# Shaping a nanobody against a VapC family toxin

This site asks a binder to cover hydrophobic side chains while satisfying the polar groups between them. Phenylalanine, isoleucine and proline lie among asparagines, glutamates and lysines, and a polar group that loses its water usually needs a new partner. The target is a type II toxin-antitoxin system VapC family toxin from Methylococcaceae, and the binder is a 122-residue nanobody. All structures and binding outcomes here are computed predictions, and none is measured at the bench.

Target sequence: MKHYLLDTNILIYYFNGNMECAVKDKVSKLIRESFQISIISKMEFLGFPFNLQERQKAEQFVECATIRSLSDEIVQHVIDIRKGKSIKLPDAIIAATAVQYSAILVTRNTKDFKALALETYNPFDGD

Starting nanobody: QVQLVESGGGVVQPGRSLRLSCAASGFIDNIFRMGWYRQAPGKQRELVASIFGGLEITNYADSVKGRFTISRDNSKNTMYLQMNSLKPEDTAVYYCATDIVDFETYRVYQHWGQGTQVTVSS

Predicted structure:
């Protein structure tokens, strides 16, 4: 069984409806199989200036996810990643979380993670 | 960059209707929310109506509830404001705006159209 971890951008695209139907179907399938996000993605997503109705829906959506908190193991992965790469801290934490849980990182920006020992999947690719 | 072009403004008598349009083009993937704002002379710009794209959640200023309707045609990337039962106090420059996500910082910024004048007078 494959495990998927969604980056913050995928959450935003999916929740906002900024996806073509075919892409939304692909992401919906991944969510039904494995809905995991980093604690960082929860912070970034729910930190948006939603109004009351939007926030209630956003919170309900995130409640369906398995939230992967930081751990000593993830922190060590982040440190190792950042020694070798110029990567922003939030992205490093998301990548480290995917590594720790042997998850495929679902992201539109696969190039930022290309040199890491990490499988990525871009549902926006026409393949 | 997103580009916003408003249309549909004009001069009308009280009780009449106008329909404003806002066509969005360019890079639209990072649009978070769309809305109409207005600014009367000497006043601050205020929200009139907004629509949150994928969930079609709408919000209206109390002063326009029941008279104005916001809608979006996703196939044309166009937002509309149907303004019925117009009153002199609706006189303002109306601006289309989008809330745009910067995917580098996850900050939300507003991008504004040029504005269209609506004048309600006898």
């Amino acid at each position: 069984m494959k495990h998927y971890l969604l980056d913050t951008n995928i959450l935003i695209y999916y929740f906002n409806g900024n996806m073509e139907c075919a892409v939304k179907d692909k992401v919906s399938k991944l969510i039904r199989e494995s809905f995991q996000i980093s604690i960082i993605s929860k912070m970034e997503f729910l930190g948006f200036p939603f109004n009351l109705q939007e926030r209630q829906k956003a919170e309900q959506f995130v409640e369906c996810a398995t939230i992967r908190s930081l751990s000593d193991e993830i922190v060590q992965h982040v440190i190792d990643i950042r020694k070798g790469k110029s990567i922003k801290l939030p992205d490093a934490i998301i990548a480290a979380t995917a590594v720790q849980y042997s998850a495929i990182l679902v992201t539109r920006n696969t190039k930022d993670f290309k040199a890491l020992a990490l499988e990525t999947y871009n549902p926006f690719d026409g393949d | 960059q997103v580009q916003l072009v408003e249309s549909g403004g004009g001069v009308v008598q009280p009780g009449r209707s106008l329909r404003l349009s806002c066509a969005a083009s360019g890079f639209i993937d990072n649009i978070f929310r769309m809305g109409w704002y207005r600014q009367a002379p000497g006043k601050q710009r205020e929200l009139v109506a907004s629509i949150f794209g994928g969930l079609e959640i709408t919000n209206y200023a109390d002063s326009v509830k029941g008279r104005f309707t916001i809608s979006r045609d996703n196939s044309k990337n166009t937002m509309y404001l149907q303004m019925n039962s117009l009153k002199p106090e609706d006189t303002a420059v109306y601006y289309c705006a989008t809330d745009i996500v910067d995917f580098e910082t996850y900050r939300v910024y507003q991008h504004w159209g040029q504005g269209t004048q609506v004048t309600v007078s006898s």

Numbering runs sequentially along each chain and follows no antibody scheme. In the starting model, the binder's CDR1 loop reaches target N16, N18 and F48 to F50. CDR2 lies against target F15, N16 and the helix bearing E54, while CDR3 covers the helix from target T8 to Y13 and extends to E44 and F48. Each round mutates the best design so far, called the reference, and is compared with it.

## Round 1: G54H

Binder G54, in CDR2, makes a backbone-to-backbone hydrogen bond with target N16. Honestly, the G54H mutant looks like a wash in the prediction.

The histidine keeps that bond, adds hydrogen bonding to the backbone of target N16 and G17, and rests against G17. These contacts may only repay the cost of taking water away from the ring. The starting design remains the reference.

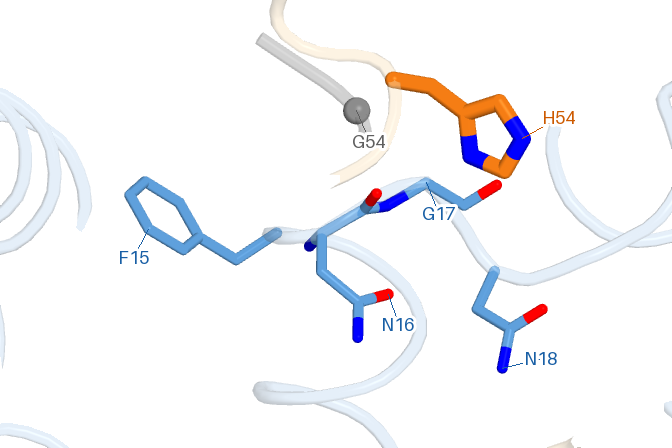
G54H beside target F15, N16, G17 and N18, with the old residue in gray, the new side chain in orange and target residues in blue. In every panel, a dashed line is a polar contact in that particular model; the text follows the consensus of the predictions, so the two can differ.

## Round 2: G54H+F103Y

G54H returns alongside a mutation in CDR3, where F103 lies against target N9, I12 and Y13. Predicted binding for G54H+F103Y: likely better than that of the reference.

H54 keeps the backbone bond to target N16 and touches G17, while Y103 has the same neighbors as the phenylalanine. Since G54H alone changes little, the tyrosine probably supplies the gain, by itself or together with the histidine. Its hydroxyl may suit the polar surroundings, but no new bond explains the result. Both mutations carry forward.

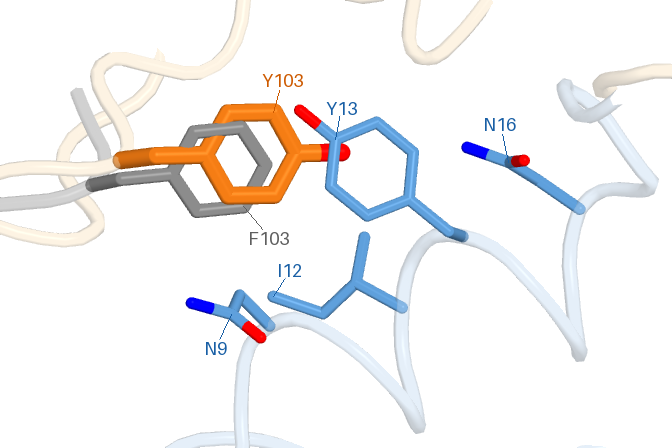
F103Y with target N9, I12, Y13 and N16.

## Round 3: D29E+F52L

D29, in CDR1, hydrogen-bonds through its backbone to target N18 and forms a salt bridge with target R108. F52, in CDR2, sits among target F15, N16, F50 and E54. Following D29E+F52L, the binder is predicted to bind about as strongly as before.

E29 preserves the charge and the contacts of the aspartate. L52 still reaches target F15 and E54 but loses N16 and F50. A smaller hydrophobic side chain therefore seems tolerable, at least in this pairing. Neither mutation is kept.

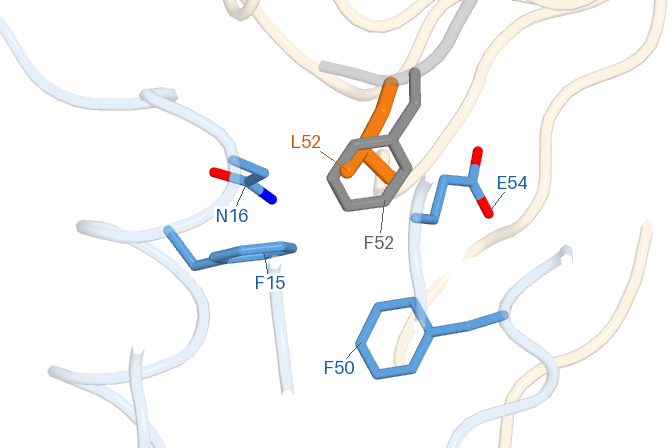
F52L with target F15, N16, F50 and E54.

## Round 4: G53D+Y103H

G53, in CDR2, only grazes target N16, while Y103 covers target N9, I12 and Y13. With G53D+Y103H, the binder is expected to grip the target far worse.

The modelled placement is too uncertain for new contacts to be read. Histidine may offer too little hydrophobic surface at 103, or aspartate may bring an unpaired charge to the interface, and this round cannot separate the two. The reference stands.

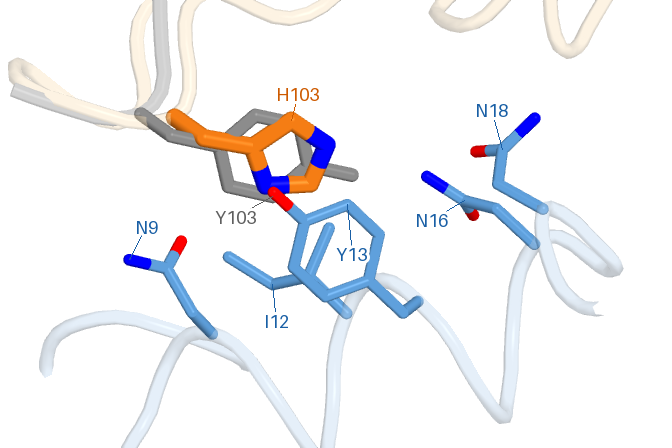
Y103H with target N9, I12, Y13, N16 and N18.

## Round 5: I28D

I28, in CDR1, meets target N18 through a backbone hydrogen bond. The I28D mutant looks like an improvement in predicted binding.

D28 itself has no consistent contact with the target. Elsewhere, binder F32 gains contact with target P49, and binder Y106 loses contact with target I12. An aspartate may suit a water-facing position or help CDR1 settle, but the contacts do not establish a cause. I28D joins the reference.

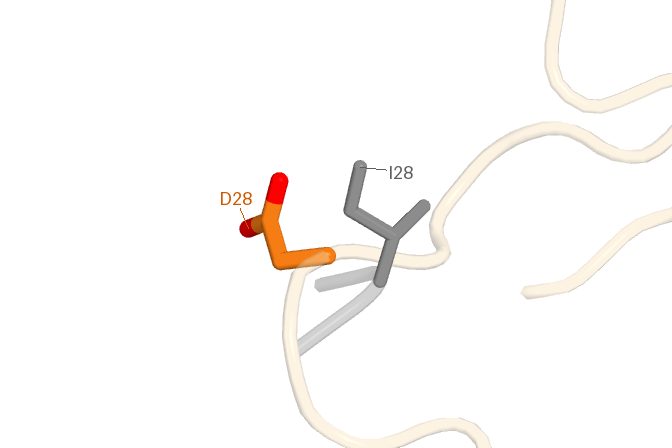
I28D, with no target residue close enough to be drawn.

## Round 6: Y103F+Y106K

Y103 rests on target N9, I12 and Y13. Further along CDR3, Y106 touches target T8, N9, E44 and F48 and hydrogen-bonds to the N9 backbone. Computed binding for Y103F+Y106K: likely about equal to that of the reference.

F103 keeps the same neighbors and adds a backbone hydrogen bond to target N9. K106 lies along target T8, E44 and F48, but loses N9 and forms no salt bridge with E44. The mutations may each matter little here, or their effects may cancel. Neither carries forward.

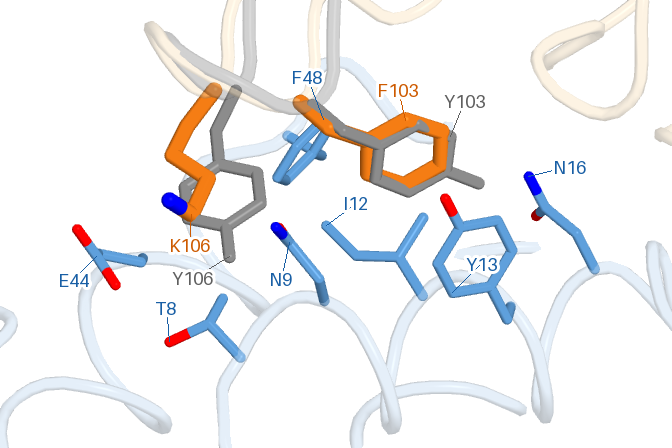
Y103F+Y106K with target T8, N9, I12, Y13, N16, E44 and F48.

## Round 7: F32D+Y103V

F32, in CDR1, sits against target F48, P49 and F50, and Y103 lies on the helix bearing target I12 and Y13. Following F32D+Y103V, the binder is predicted to bind far more weakly.

No reliable bound arrangement emerges. Both mutations remove an aromatic ring from a partly hydrophobic surface, and one substitutes a charge. Lost coverage is a plausible cause, although the share of each mutation is unknown. The reference is unchanged.

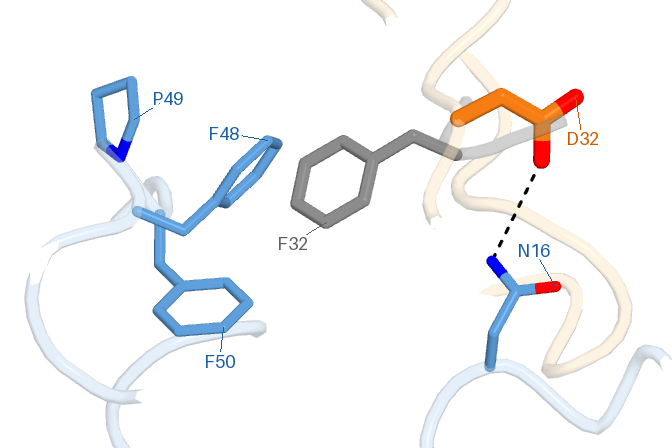
F32D with target N16, F48, P49 and F50.

## Round 8: D29V+E104M

D29 now touches target Y13, in addition to its backbone bond to target N18 and its salt bridge with target R108. E104, in CDR3, makes only glancing contact with target K88. With D29V+E104M, the modelled grip on the target is far worse.

The variant cannot be placed with confidence. Both mutations replace an acid near a positive target residue with a hydrophobic group, so weaker electrostatic attraction may contribute. The branched valine could also disturb CDR1. Neither mutation can be singled out, and both are dropped.

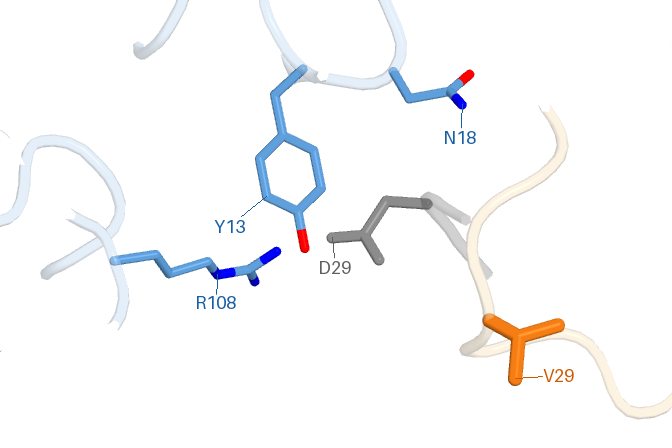
D29V, with the variant laid onto the earlier design's pose, near target Y13, N18 and R108.

## Round 9: G53T+Y106R

G53 lies just within reach of target N16. Y106 contacts target T8, N9, E44 and F48, with a hydrogen bond to the N9 backbone. Honestly, the G53T+Y106R mutant looks like a step forward in the prediction.

T53 still only brushes target N16. R106 forms a salt bridge with target E44, hydrogen-bonds to N9 and lies against T8 and I12. Binder Y103 gains a backbone hydrogen bond to target N9 and a hydrogen bond to target N18. Binder F32 trades target P49 for N16, and D29 lets go of target Y13 and R108.

Arginine's broad, charged tip may link the glutamate and the asparagine in a way that the lysine of round 6 does not. That is a reasonable reading, but a contribution from T53 cannot be excluded. Both mutations enter the reference.

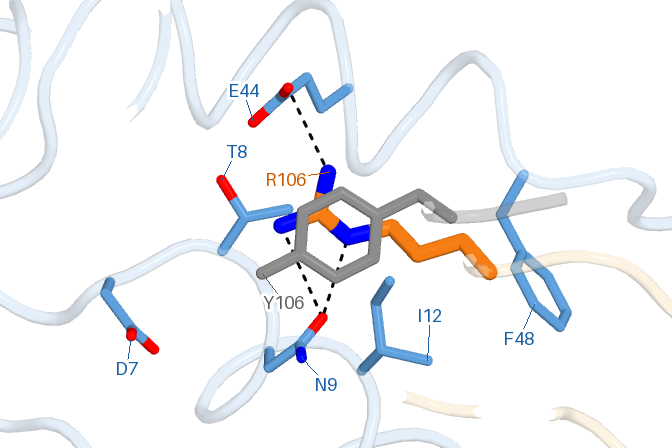
Y106R with target D7, T8, N9, I12, E44 and F48.

## Round 10: Y103F

Y103 now touches target N9, I12, Y13 and N18, and hydrogen-bonds to both asparagines. Y103F removes only its hydroxyl. Predicted binding for this mutant: likely far worse than that of the reference.

F103 keeps the helix contacts and the backbone bond to target N9, but loses N18 entirely. Binder D29, H54 and R106 also lose packing against target N18, K24 and I12, respectively. New salt bridges to target R108 and K88 do not make up the difference.

The hydroxyl probably helps hold this arrangement through target N18. That bond is absent from the reference of round 6, which may explain why Y103F is tolerated there. Y103 stays.

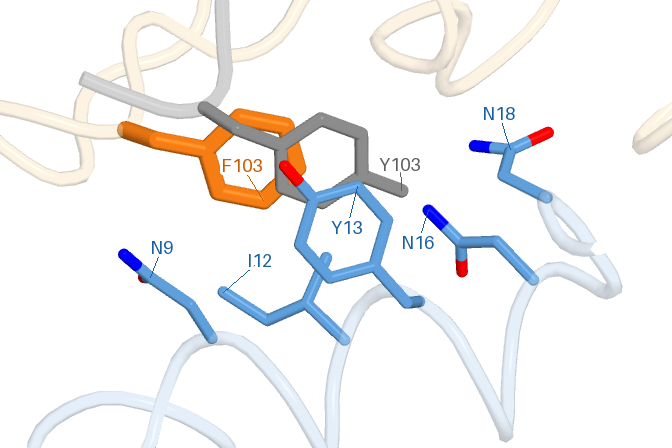
Y103F with target N9, I12, Y13, N16 and N18.

## Round 11: D29W

D29 rests against target N18 and bonds to it through the binder backbone. Following D29W, the binder is expected to bind about as strongly as before.

W29 keeps these contacts and spreads onto target M19 and E20. The backbone bond needs no particular side chain, and the added surface may be too exposed to help. A negative charge at 29 seems dispensable in this reference. D29W is not adopted.

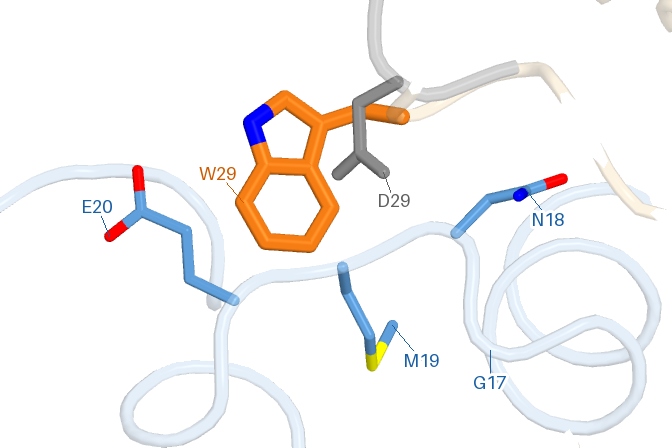
D29W with target G17, N18, M19 and E20.

## Round 12: H54A+Y103F

H54 touches target N16, G17 and K24 and hydrogen-bonds to K24. Y103 spans target N9, I12, Y13 and N18. With H54A+Y103F, the binder is predicted to grip the target far worse.

A54 contacts target F15 and N16, with a backbone bond to N16, but no longer reaches G17 or K24. F103 again loses target N18. Y103F alone already causes a large predicted loss, so this round says little about the cost of H54A. The reference holds.

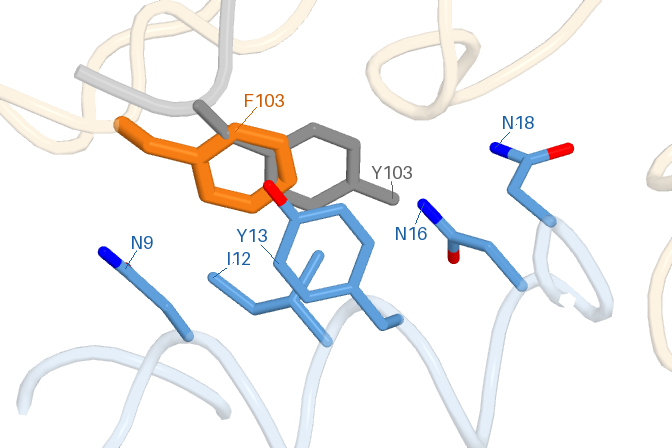
The Y103F mutation of this pair, with target N9, I12, Y13, N16 and N18.

## Round 13: F32Q

F32 lies against target N16 and F48. The F32Q mutant looks like a large step backward in computed binding.

Q32 keeps target N16 but loses F48. CDR3 contacts also shift, with binder Y103 losing its packing against target N18 and V101 replacing R106 against target I12. A flexible, polar amide is probably a poor substitute for a ring beside target F48, a reading that also fits round 7. F32 is retained.

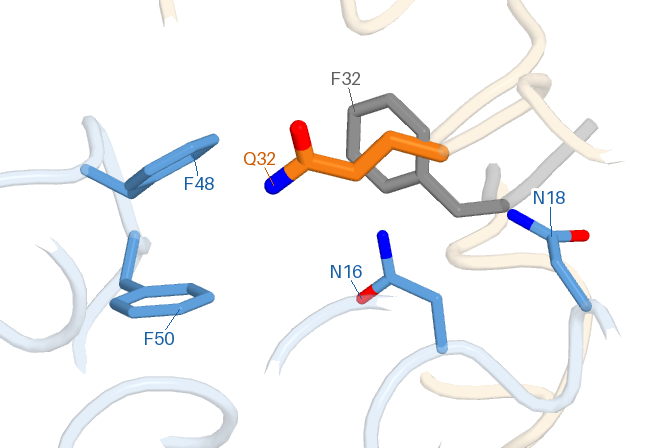
F32Q with target N16, N18, F48 and F50.

## Round 14: H54A+R106Y

H54 reaches target N16, G17 and K24, while R106 pairs with target E44, bonds to N9 and touches T8 and I12. Modelled binding for H54A+R106Y: likely worse than that of the reference.

A54 touches only target N16. Y106 contacts target T8, N9 and I12 and bonds to the N9 backbone, but cannot replace the salt bridge. Binder Y103 also loses its hold on target N9. The missing links to target E44 and K24 are plausible causes, though their effects are not separated. Neither mutation is kept.

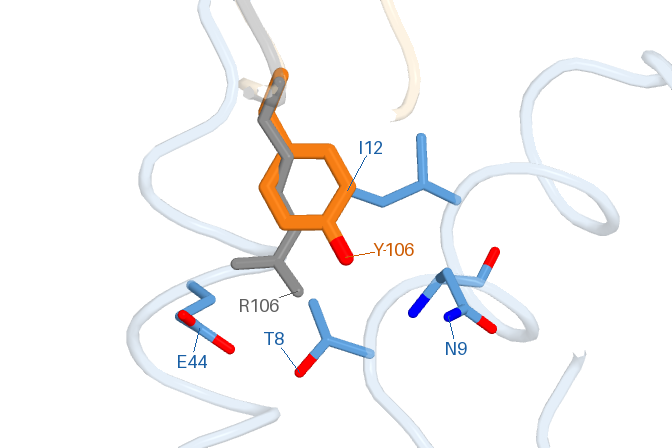
R106Y with target T8, N9, I12 and E44.

## Round 15: F52Y

F52 nestles among target F15, N16, F50 and E54, and the mutation adds a hydroxyl to its ring. Following F52Y, the binder is predicted to bind far more weakly.

Y52 gains a hydrogen bond to target N16 but loses F50. Further away, binder Y103 loses target N18, and H54 loses its packing against target K24. Since leucine is tolerated in round 3, this spot may accept a smaller nonpolar group more readily than a longer, polar-tipped one that shifts the interface. The reference keeps F52.

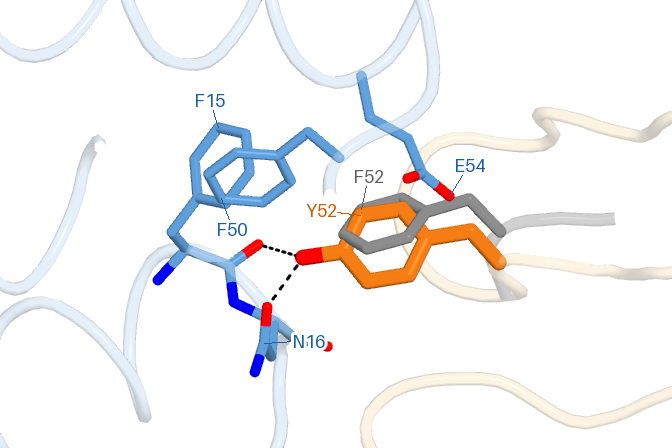
F52Y with target F15, N16, F50 and E54.

## The resulting design

The best design is the one from round 9, carrying I28D+G53T+G54H+F103Y+Y106R. Its predicted binding is far better than that of the starting nanobody, and its interface is modelled with confidence.

Final sequence: QVQLVESGGGVVQPGRSLRLSCAASGFDDNIFRMGWYRQAPGKQRELVASIFTHLEITNYADSVKGRFTISRDNSKNTMYLQMNSLKPEDTAVYYCATDIVDYETRRVYQHWGQGTQVTVSS

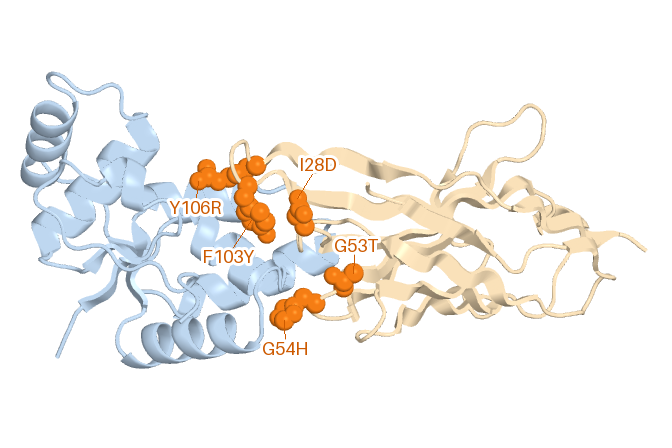
The whole final complex, with the target in pale blue, the binder in pale orange and the side chains that differ from the start as orange spheres.

## What this target wants from a binder

The predictions favor hydrophobic contact bordered by well-placed polar groups. Binder position 32 does best with phenylalanine against target F48. Position 52 favors a nonpolar side chain beside target F15, with leucine apparently tolerated in place of phenylalanine. Position 103 favors tyrosine, whose ring covers target I12 and Y13 while its hydroxyl reaches N18. Arginine at 106 links target E44 and N9, although its support comes only from paired mutations.

Around this core, the favored design has aspartate at 28, threonine at 53 and histidine at 54, and only the aspartate shows a benefit alone. Position 29 accepts glutamate or tryptophan in the settings tried. Binder R33 pairs with target E54 in both the starting and final models but is untested.

The predictions disfavor polar replacements for F32, a hydroxyl at 52, and removal of the Y103 hydroxyl once it engages target N18. Pairs that shrink residue 103 to histidine or valine, or make both 29 and 104 hydrophobic, also fare very poorly. An added contact is no guarantee of stronger predicted binding, so each mutation is best judged by what happens across the whole interface.